Q: What surface does this antibody Fv cover on its target, a tetratricopeptide repeat-containing protein from Roseateles?

Target: MPKFHSLLHSCCIVLAALTSTALHAAALEDAQALWASGKRDQAIQAAENALKTTPDDPRLRFTLGTMLMEQRQLERARVIFTSLIEDYPDLADPYNNLAVIHAARGEYEAARQSLTRALELQPDHAQAQENLGDVLMRLAQQAYERALKQPLGDDSALRLKLQRVSDLNNGKRPAS

Starting Fv: VH: EVQLVESGGGLVQPGGSLRLSCAASGFTPSWGQSHWVRQAPGKGLEWVASIFPYFNSIYYADSVKGRFTISADTSKNTAYLQMNSLRAEDTAVYYCARSYTPRSLDYWGQGTLVTVSS VL: DIQMTQSPSSLSASVGDRVTITCRASQSINNYLAWYQQKPGKAPKLLIYSASRLASGVPSRFSGSRSGTDFTLTISSLQPEDFATYYCQQFSVTSWTFGQGTKVEIK

Folding the sequences together gives this model.
């Protein structure tokens, strides 16, 4: 028997083992490379297909969740990050990303709670600290808006506070 | 077939240092959450440290905080435990374990003995 | 840290007996509990995860249940290979604490 024919039979067995191992090892990088090249639908499909083989891989789950967030598929992303915190309650990044989804929906108290949890787990998480600042400013705006619905006397100072926080939240730098 | 092999155990004097290694091989996912669990002679299991390199998630038991450092080299599929300022109460068999099924230690090595004695 | 209290610390039983081991958590841990079997000189082996789910390859005579913060491992008909020490471990709050263990000995 030629060594090539024997290698072909071993290749079928090794290829099946190699494709399982190689697909596992390369699947995350393949999805990330497709995303980076601008092939966003293909990247999502690649991550979804890889998860059919390794459904518990938290790296693939997290990457898919972030891709779905960027594509504005927020409910799909929320389900992924919620399941990640159930499986891995010690990971800060899923809490941070869940908070971003909550904030995009105007759910600022839920966002604050998720960010508090992320920072309990990783106090030096810079993105979570900035996101907390942004969420707290949104909560402050809401509180000022509710206060203005009360029958009070002179509210000119409160209106100025509301205007300043609203300008910051809308990307305007307050006049000094 | 998943295999986890610990190495680096031995006899060391109090105050000394050792570095344990846990090499993974087989058809496992390339990386998951890694753990060190120890068992003193005739005693129960005690969790020591955990790392998930992808998420930069690292935790230690209070009994080893500041003395032990867990790390990983994902390109070598190997986890490490650097043990400094060793004490007699650190004498144990040290197991490495992997979490691939959530909320479980589903793969275990056979352990390496660390003896801290003057 | 969450404390996990196992009872009993040891028991003697005969082949064919029903064996029950209890683990109590010091606070709510949902169903985030695993059970392990350890034979002398061997590494632990996962039996049960998520309080009641059998790990792959584990015989159906093993079962787990939860009632509040009390968790039970049951061996419905003890076999010779089941004489071992059993540990619970919680996965709700970091420090992933173990119970003290329960040694099952031949009567």
């Amino acid at each position: 028997m030629p060594k090539f024919h024997s290698l072909l039979h071993s290749c079928c067995i090794v290829l099946a083992a190699l494709t399982s191992t190689a697909l596992h090892a390369a699947a995350l990088e393949d999805a990330q490379a497709l995303w980076a090249s601008g092939k966003r639908d293909q990247a999502i499909q690649a991550a979804e297909n890889a998860l059919k083989t390794t459904p518990d891989d938290p790296r693939l789950r997290f990457t898919l969740g972030t891709m779905l967030m960027e594509q504005r598929q927020l409910e799909r992303a929320r389900v992924i990050f919620t399941s990640l915190i159930e499986d891995y309650p010690d990971l800060a990044d899923p809490y941070n990303n869940l908070a971003v989804i909550h904030a995009a929906r105007g759910e600022y108290e839920a966002a604050r709670q998720s960010l508090t949890r992320a920072l309990e787990l990783q106090p030096d998480h810079a993105q979570a600290q900035e996101n907390l600042g942004d969420v707290l400013m949104r909560l402050a705006q809401q509180a000022y808006e509710r206060a203005l619905k009360q029958p009070l006397g002179d509210d000119s100072a409160l209106r100025l506070k509301l205007q300043r926080v609203s300008d910051l939240n809308n990307g305007k730098r307050p006049a000094s | 077939e998943v295999q986890l092999v610990e190495s680096g155990g031995g006899l060391v004097q109090p105050g000394g240092s050792l570095r344990l290694s846990c090499a993974a091989s087989g058809f496992t996912p390339s990386w998951g959450q890694s753990h060190w669990v120890r068992q003193a002679p005739g005693k129960g299991l005690e969790w020591v440290a955990s790392i998930f390199p992808y998420f930069n998630s690292i935790y230690y038991a209070d009994s080893v905080k500041g003395r032990f450092t867990i790390s990983a080299d994902t390109s070598k599929n190997t986890a490490y435990l650097q043990m400094n300022s060793l004490r007699a109460e650190d004498t144990a068999v040290y197991y490495c374990a992997r979490s691939y099924t959530p909320r479980s230690l589903d793969y275990w090595g056979q352990g390496t003995l660390v003896t801290v004695s003057s | 840290d969450i404390q996990m209290t196992q009872s009993p610390s040891s028991l003697s039983a005969s082949v064919g007996d029903r064996v029950t081991i209890t683990c109590r958590a010091s606070q709510s841990i949902n169903n985030y509990l695993a059970w392990y079997q350890q034979k002398p000189g061997k590494a632990p082996k996962l039996l049960i995860y998520s309080a009641s789910r059998l790990a792959s390859g584990v015989p159906s005579r093993f079962s787990g249940s939860r009632s509040g913060t009390d968790f039970t491992l049951t061996i419905s008909s003890l076999q010779p290979e089941d004489f071992a020490t059993y540990y619970c471990q919680q996965f709700s709050v970091t420090s992933w604490t173990f119970g003290q263990g329960t040694k099952v000995e031949i009567k």

A: It covers a helical patch around target P58, R59 and F62, the acidic helix end at E86 and D87, and the loop from Y88 to L91. Numbering is sequential along each chain. Every structure and binding outcome here comes from computation, not measurement.

Q: Does VL Y32F+S92N help, hurt or make no difference?

A: It is predicted to be about neutral. VL Y32 only brushes target E86, and F32 makes no lasting contact. VL 92 grazes target P89 either way. The starting design stays.

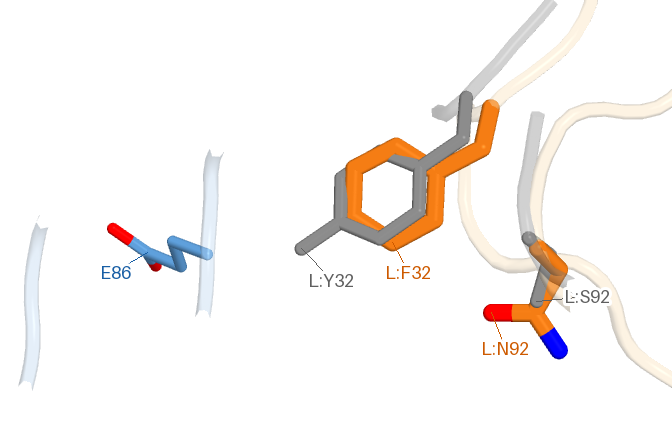
VL Y32F+S92N near target E86, with old side chains gray, new ones orange and target residues blue. These views use one predicted model apiece and draw its polar contacts as dashes; the description keeps to bonds found in a majority of the models.

Q: Is binding better after VH Y54M+VL F91L?

A: No, it is predicted to be far worse. VH Y54 lies against target L28 and R59 and hydrogen-bonds to T63, while VL F91 skims target P89. Losing either ring could matter, but the variant has no reliable pose to examine.

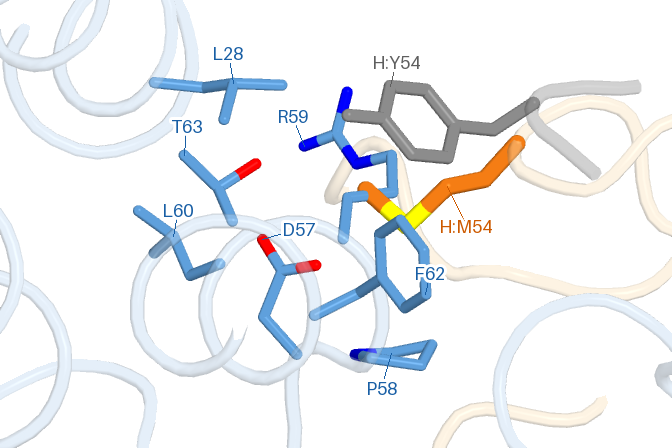
VH Y54M, laid onto the earlier pose, near target L28, R59 and T63.

Q: In which direction does VH P102H+R103Y push binding?

A: Sharply downward in the prediction, with no trustworthy pose. VH P102 rests on target D87, and VH R103 forms a salt bridge with D87 and a hydrogen bond to the E86 backbone. The replacements probably suit this acidic spot poorly.

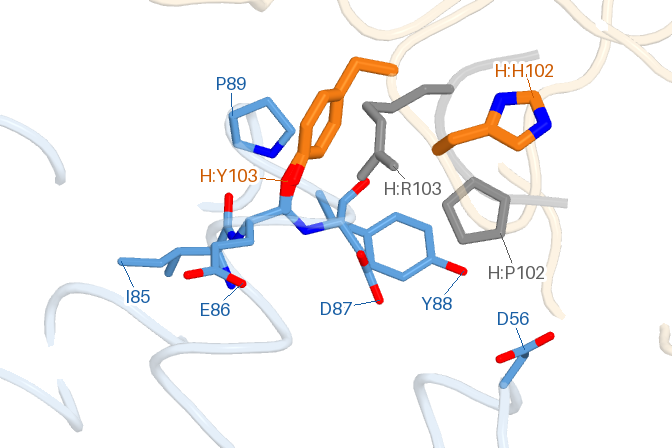
VH P102H+R103Y near target E86 and D87.

Q: Does VH F55W+Y100K impair binding?

A: Yes, severely, the model predicts, and the pose is uncertain. VH F55 nestles among target P58, R59, F62 and L91, where tryptophan may be too bulky. VH Y100 only grazes target D56 and Y88, though a role for the lysine cannot be excluded.

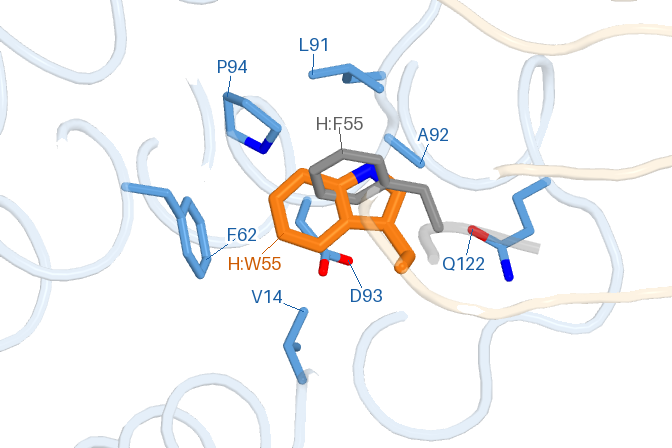
VH F55W near target F62, L91 and D93.

Q: Weaker or stronger with VH Q33K+S57R?

A: Much weaker, as modelled, with no dependable pose. VH Q33 hydrogen-bonds to target D90, and VH S57 to its backbone. Long, positive side chains may not fit where these shorter ones do, despite the nearby negative charge.

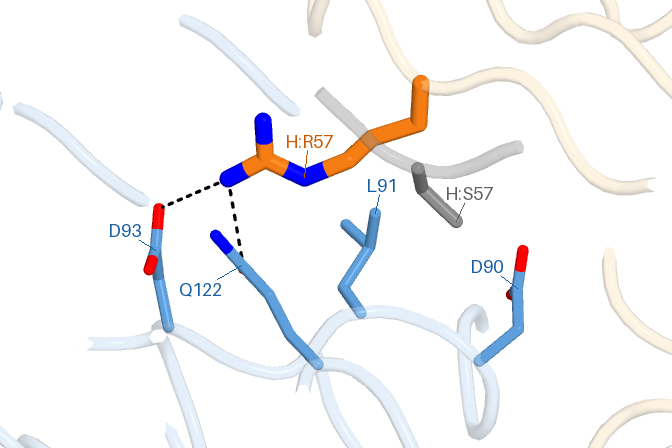
VH S57R near target D90, L91 and D93.

Q: How does VH Y54W+VL S92F rate?

A: It helps predicted binding and becomes the best design so far. VH W54 gives up the hydrogen bond to target T63 but keeps L28 and R59 and reaches F62. VL F92 lightly meets target P89 and R117, and VH W31 settles against target D57, P58 and R59. Broader nonpolar contact may explain the gain, but neither edit is isolated.

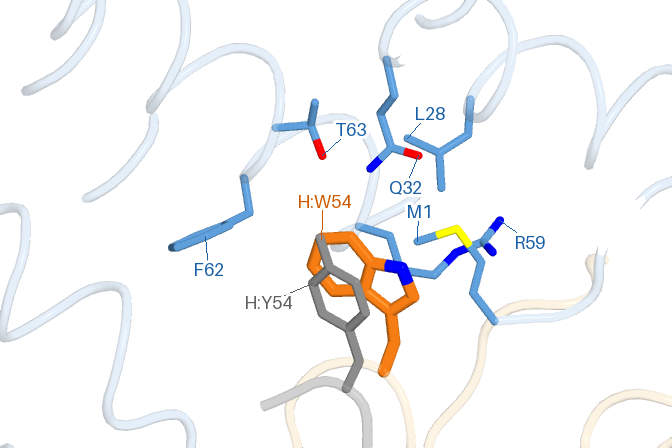
VH Y54W near target L28, R59, F62 and T63.

Q: Does VH W31E+W54F improve binding?

A: Yes, in the prediction, so it is now the best design so far. VH 31 goes from covering target D56 through R59 to grazing R59. VH F54 keeps target L28 and R59 but loses F62. The pose shifts: VL Y32 hydrogen-bonds to target D87 and VH R103 leans on Y88, while VH Q33 releases D90. The edited residues touch less, so their contacts do not explain the gain.

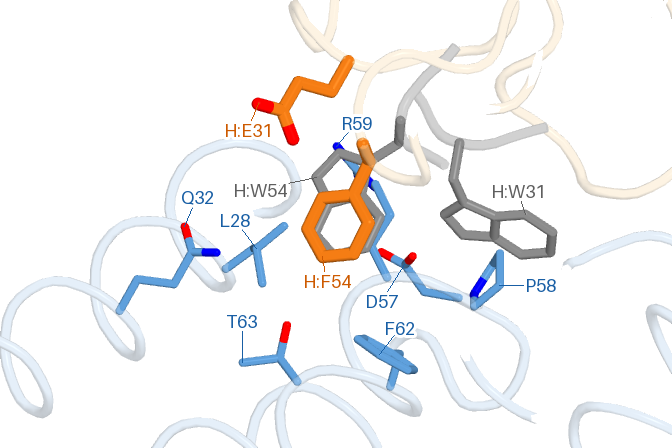
VH W31E+W54F near target L28, D57, R59 and F62.

Q: Which way does VH T28P+G32D move binding?

A: Predicted binding stays roughly put. Neither original residue holds the target. VH P28 brushes target A25 and VH D32 forms a salt bridge with R59, without net benefit. Neither edit is kept.

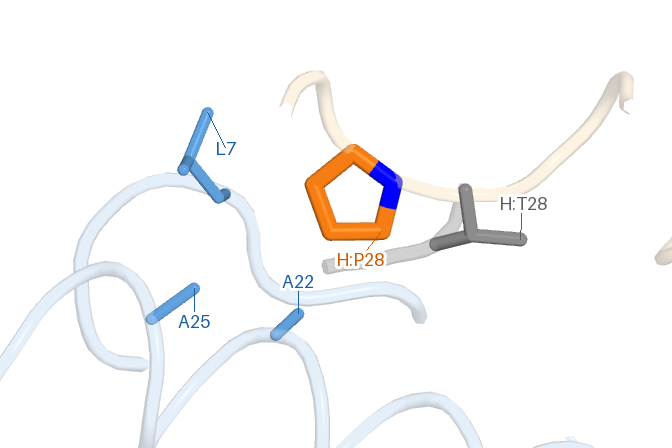
VH T28P near target A22 and A25, with the old binder laid onto the new pose.

Q: Does VL Y32F+F92W harm binding?

A: Yes, predicted binding suffers. VL F32 lies against target E86 and D87 but lacks the hydroxyl that bonded to D87, a bond absent when this edit was first tried. That may be the cost, although VL W92, which keeps contact with target P89, could contribute.

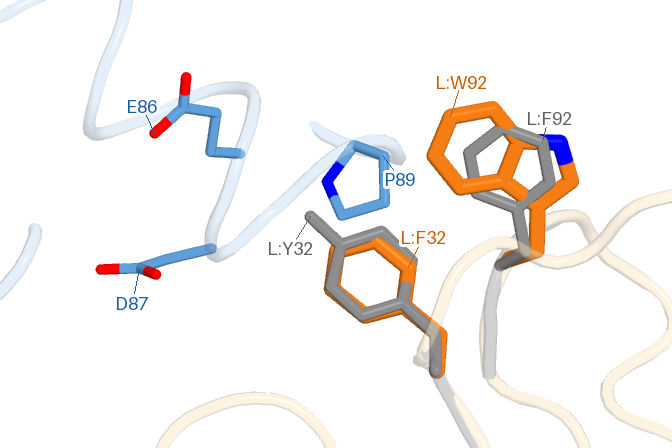
VL Y32F+F92W near target E86, D87 and P89, with the old binder laid onto the new pose.

Q: Is the binder weaker or stronger with VH F54W+F55M?

A: It is predicted to be far weaker, and cannot be placed with confidence. VH F54 contacts target L28 and R59, and VH F55 contacts P58, R59, F62 and L91. Tryptophan worked at VH 54 in an earlier design, so suspicion falls on losing the ring at 55.

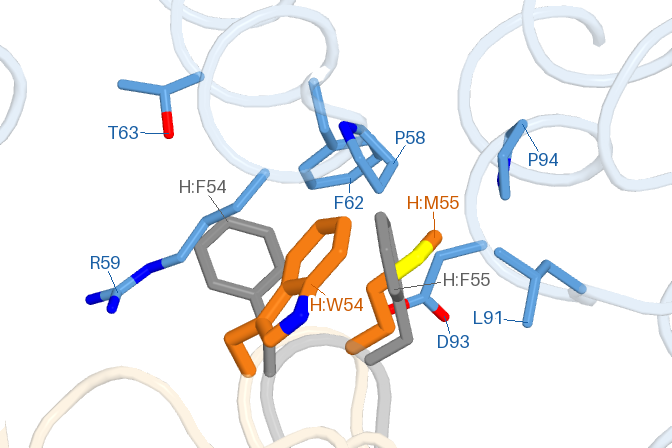
VH F54W+F55M near target P58, R59, F62 and L91.

Q: Is VL F92M+T94P helpful, harmful or neutral?

A: About neutral, by prediction, and it is not kept. VL M92 touches target P89 more lightly, and VL P94 trades a backbone hydrogen bond to target D90 for packing. In a shifted pose, VH E31 pairs with target R59 and VH Q33 regains D90, while VL Y32 loses D87. These changes may cancel.

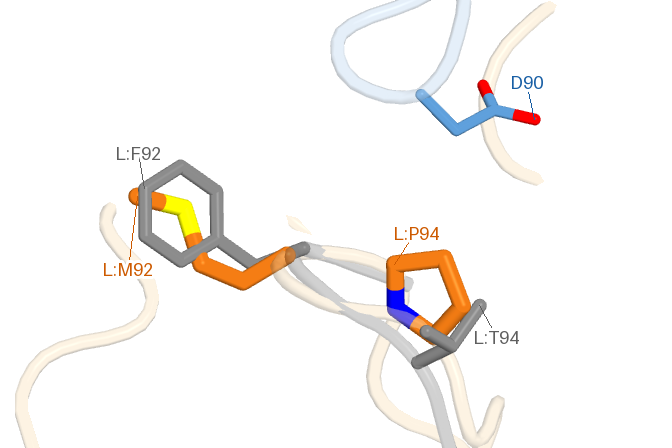
VL F92M+T94P near target D90, with the old binder laid onto the new pose.

Q: Is binding better after VH F52I+N56H?

A: No, it is expected to be worse. VH F52 presses against target P58 and R59, whereas I52 just reaches L91. VH 56 keeps its backbone hydrogen bond to target Q122, so the lost ring is the likelier cause.

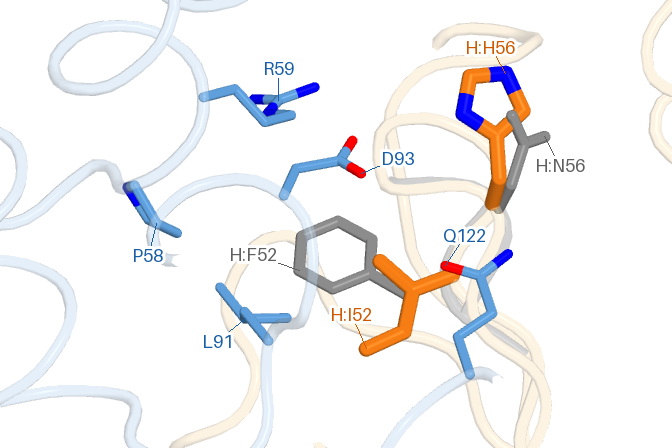
VH F52I+N56H near target P58, R59, L91 and Q122.

Q: Where does VH S30D+VL V93D take binding?

A: Upward in the model, making this the best design so far. VH S30 only skims target E29, while D30 forms a salt bridge with R59. VL 93 exchanges packing against target P89 and D90 for a salt bridge with R117. Matching these arginines plausibly helps. The pose also shifts, restoring VH Q33's bond to target D90 and bonding VH Y59 to the L121 backbone, while VL Y32 leaves D87.

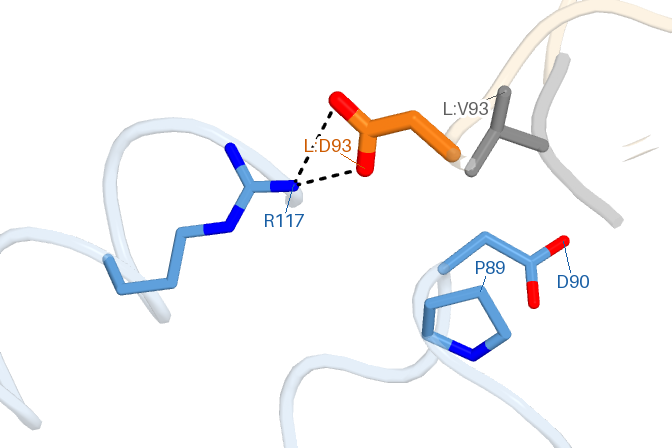
VL V93D near target P89, D90 and R117.

Q: Does VH G32D+VL T94I impair binding?

A: Yes, according to the prediction. VH D32 adds just a glancing contact with target R59, perhaps because VH D30 already pairs with it. VL T94 sits against target D90, whereas I94 merely brushes D90 and L121. Either crowded negative charge or looser packing could be responsible.

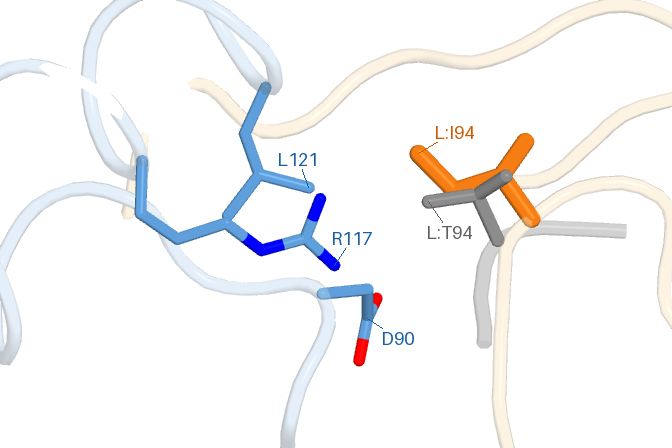
VL T94I near target D90, R117 and L121.

Q: Weaker or stronger with VH T101G+VL W96R?

A: Weaker, as computed. Neither original residue has a lasting target contact in this design. VH G101 grazes target Y88 and VL R96 forms a salt bridge with D90, but the pose moves, and VH Y59 and VL T94 lose their packing against D90. The new charge pair may not repay that loss.

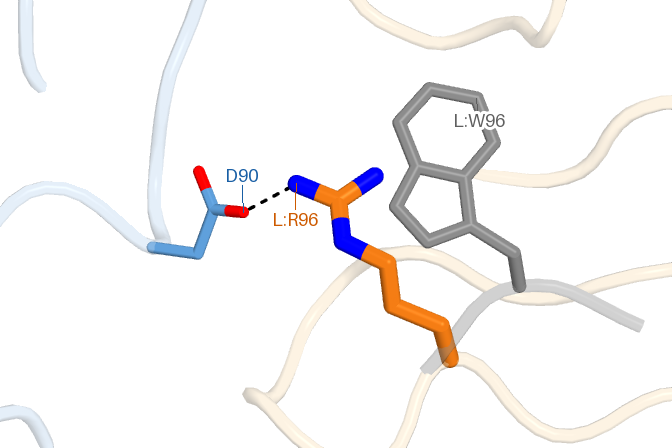
VL W96R near target D90.

Q: Does VH F52W+R103P help or hurt?

A: It hurts predicted binding. VH W52 keeps target P58 and L91 and swaps R59 for Y88. VH P103 loses arginine's hydrogen bond to the target E86 backbone and its contact with P89, only brushing D87. The pose shifts, and VH Q33 and Y59 release target D90. The lost hydrogen bonds offer a likely explanation.

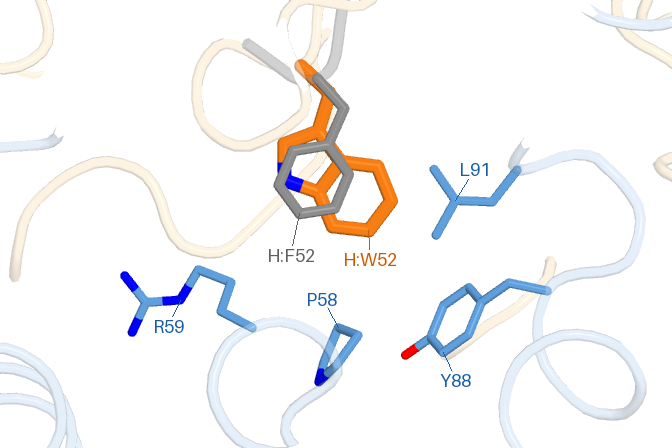
VH F52W near target P58, R59, Y88 and L91.

Q: Which design is best overall?

A: The one carrying VH S30D+W31E+Y54F and VL S92F+V93D. It has a confidently modelled interface and is predicted to bind far better than the start.

Final Fv: VH: EVQLVESGGGLVQPGGSLRLSCAASGFTPDEGQSHWVRQAPGKGLEWVASIFPFFNSIYYADSVKGRFTISADTSKNTAYLQMNSLRAEDTAVYYCARSYTPRSLDYWGQGTLVTVSS VL: DIQMTQSPSSLSASVGDRVTITCRASQSINNYLAWYQQKPGKAPKLLIYSASRLASGVPSRFSGSRSGTDFTLTISSLQPEDFATYYCQQFFDTSWTFGQGTKVEIK

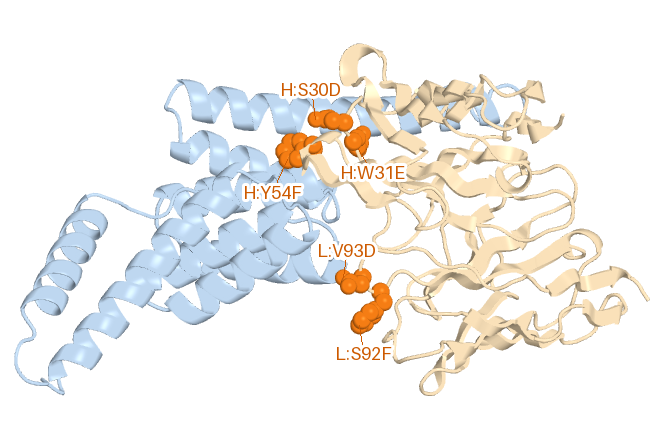
The final complex, with the target pale blue, the binder pale orange and side chains that differ from the start as orange spheres.

Q: What does this target want from a binder?

A: The predictions favor aromatic rings against target P58, R59, F62 and L91: phenylalanine at VH 52 and 55, and phenylalanine or tryptophan at VH 54. They favor aspartates at VH 30 and VL 93, facing target R59 and R117. Around target D90 they favor neutral hydrogen-bonding residues, VH Q33, S57 and Y59, with VL T94 alongside. VH P102 and R103 suit target E86 through P89.

They disfavor replacing VH F52, F55 or R103, and adding lysine or arginine around target D90. A new salt bridge does not guarantee a gain, and VH E31 remains near the like-charged target D57. Since the edits came in pairs, each single-position preference is an inference.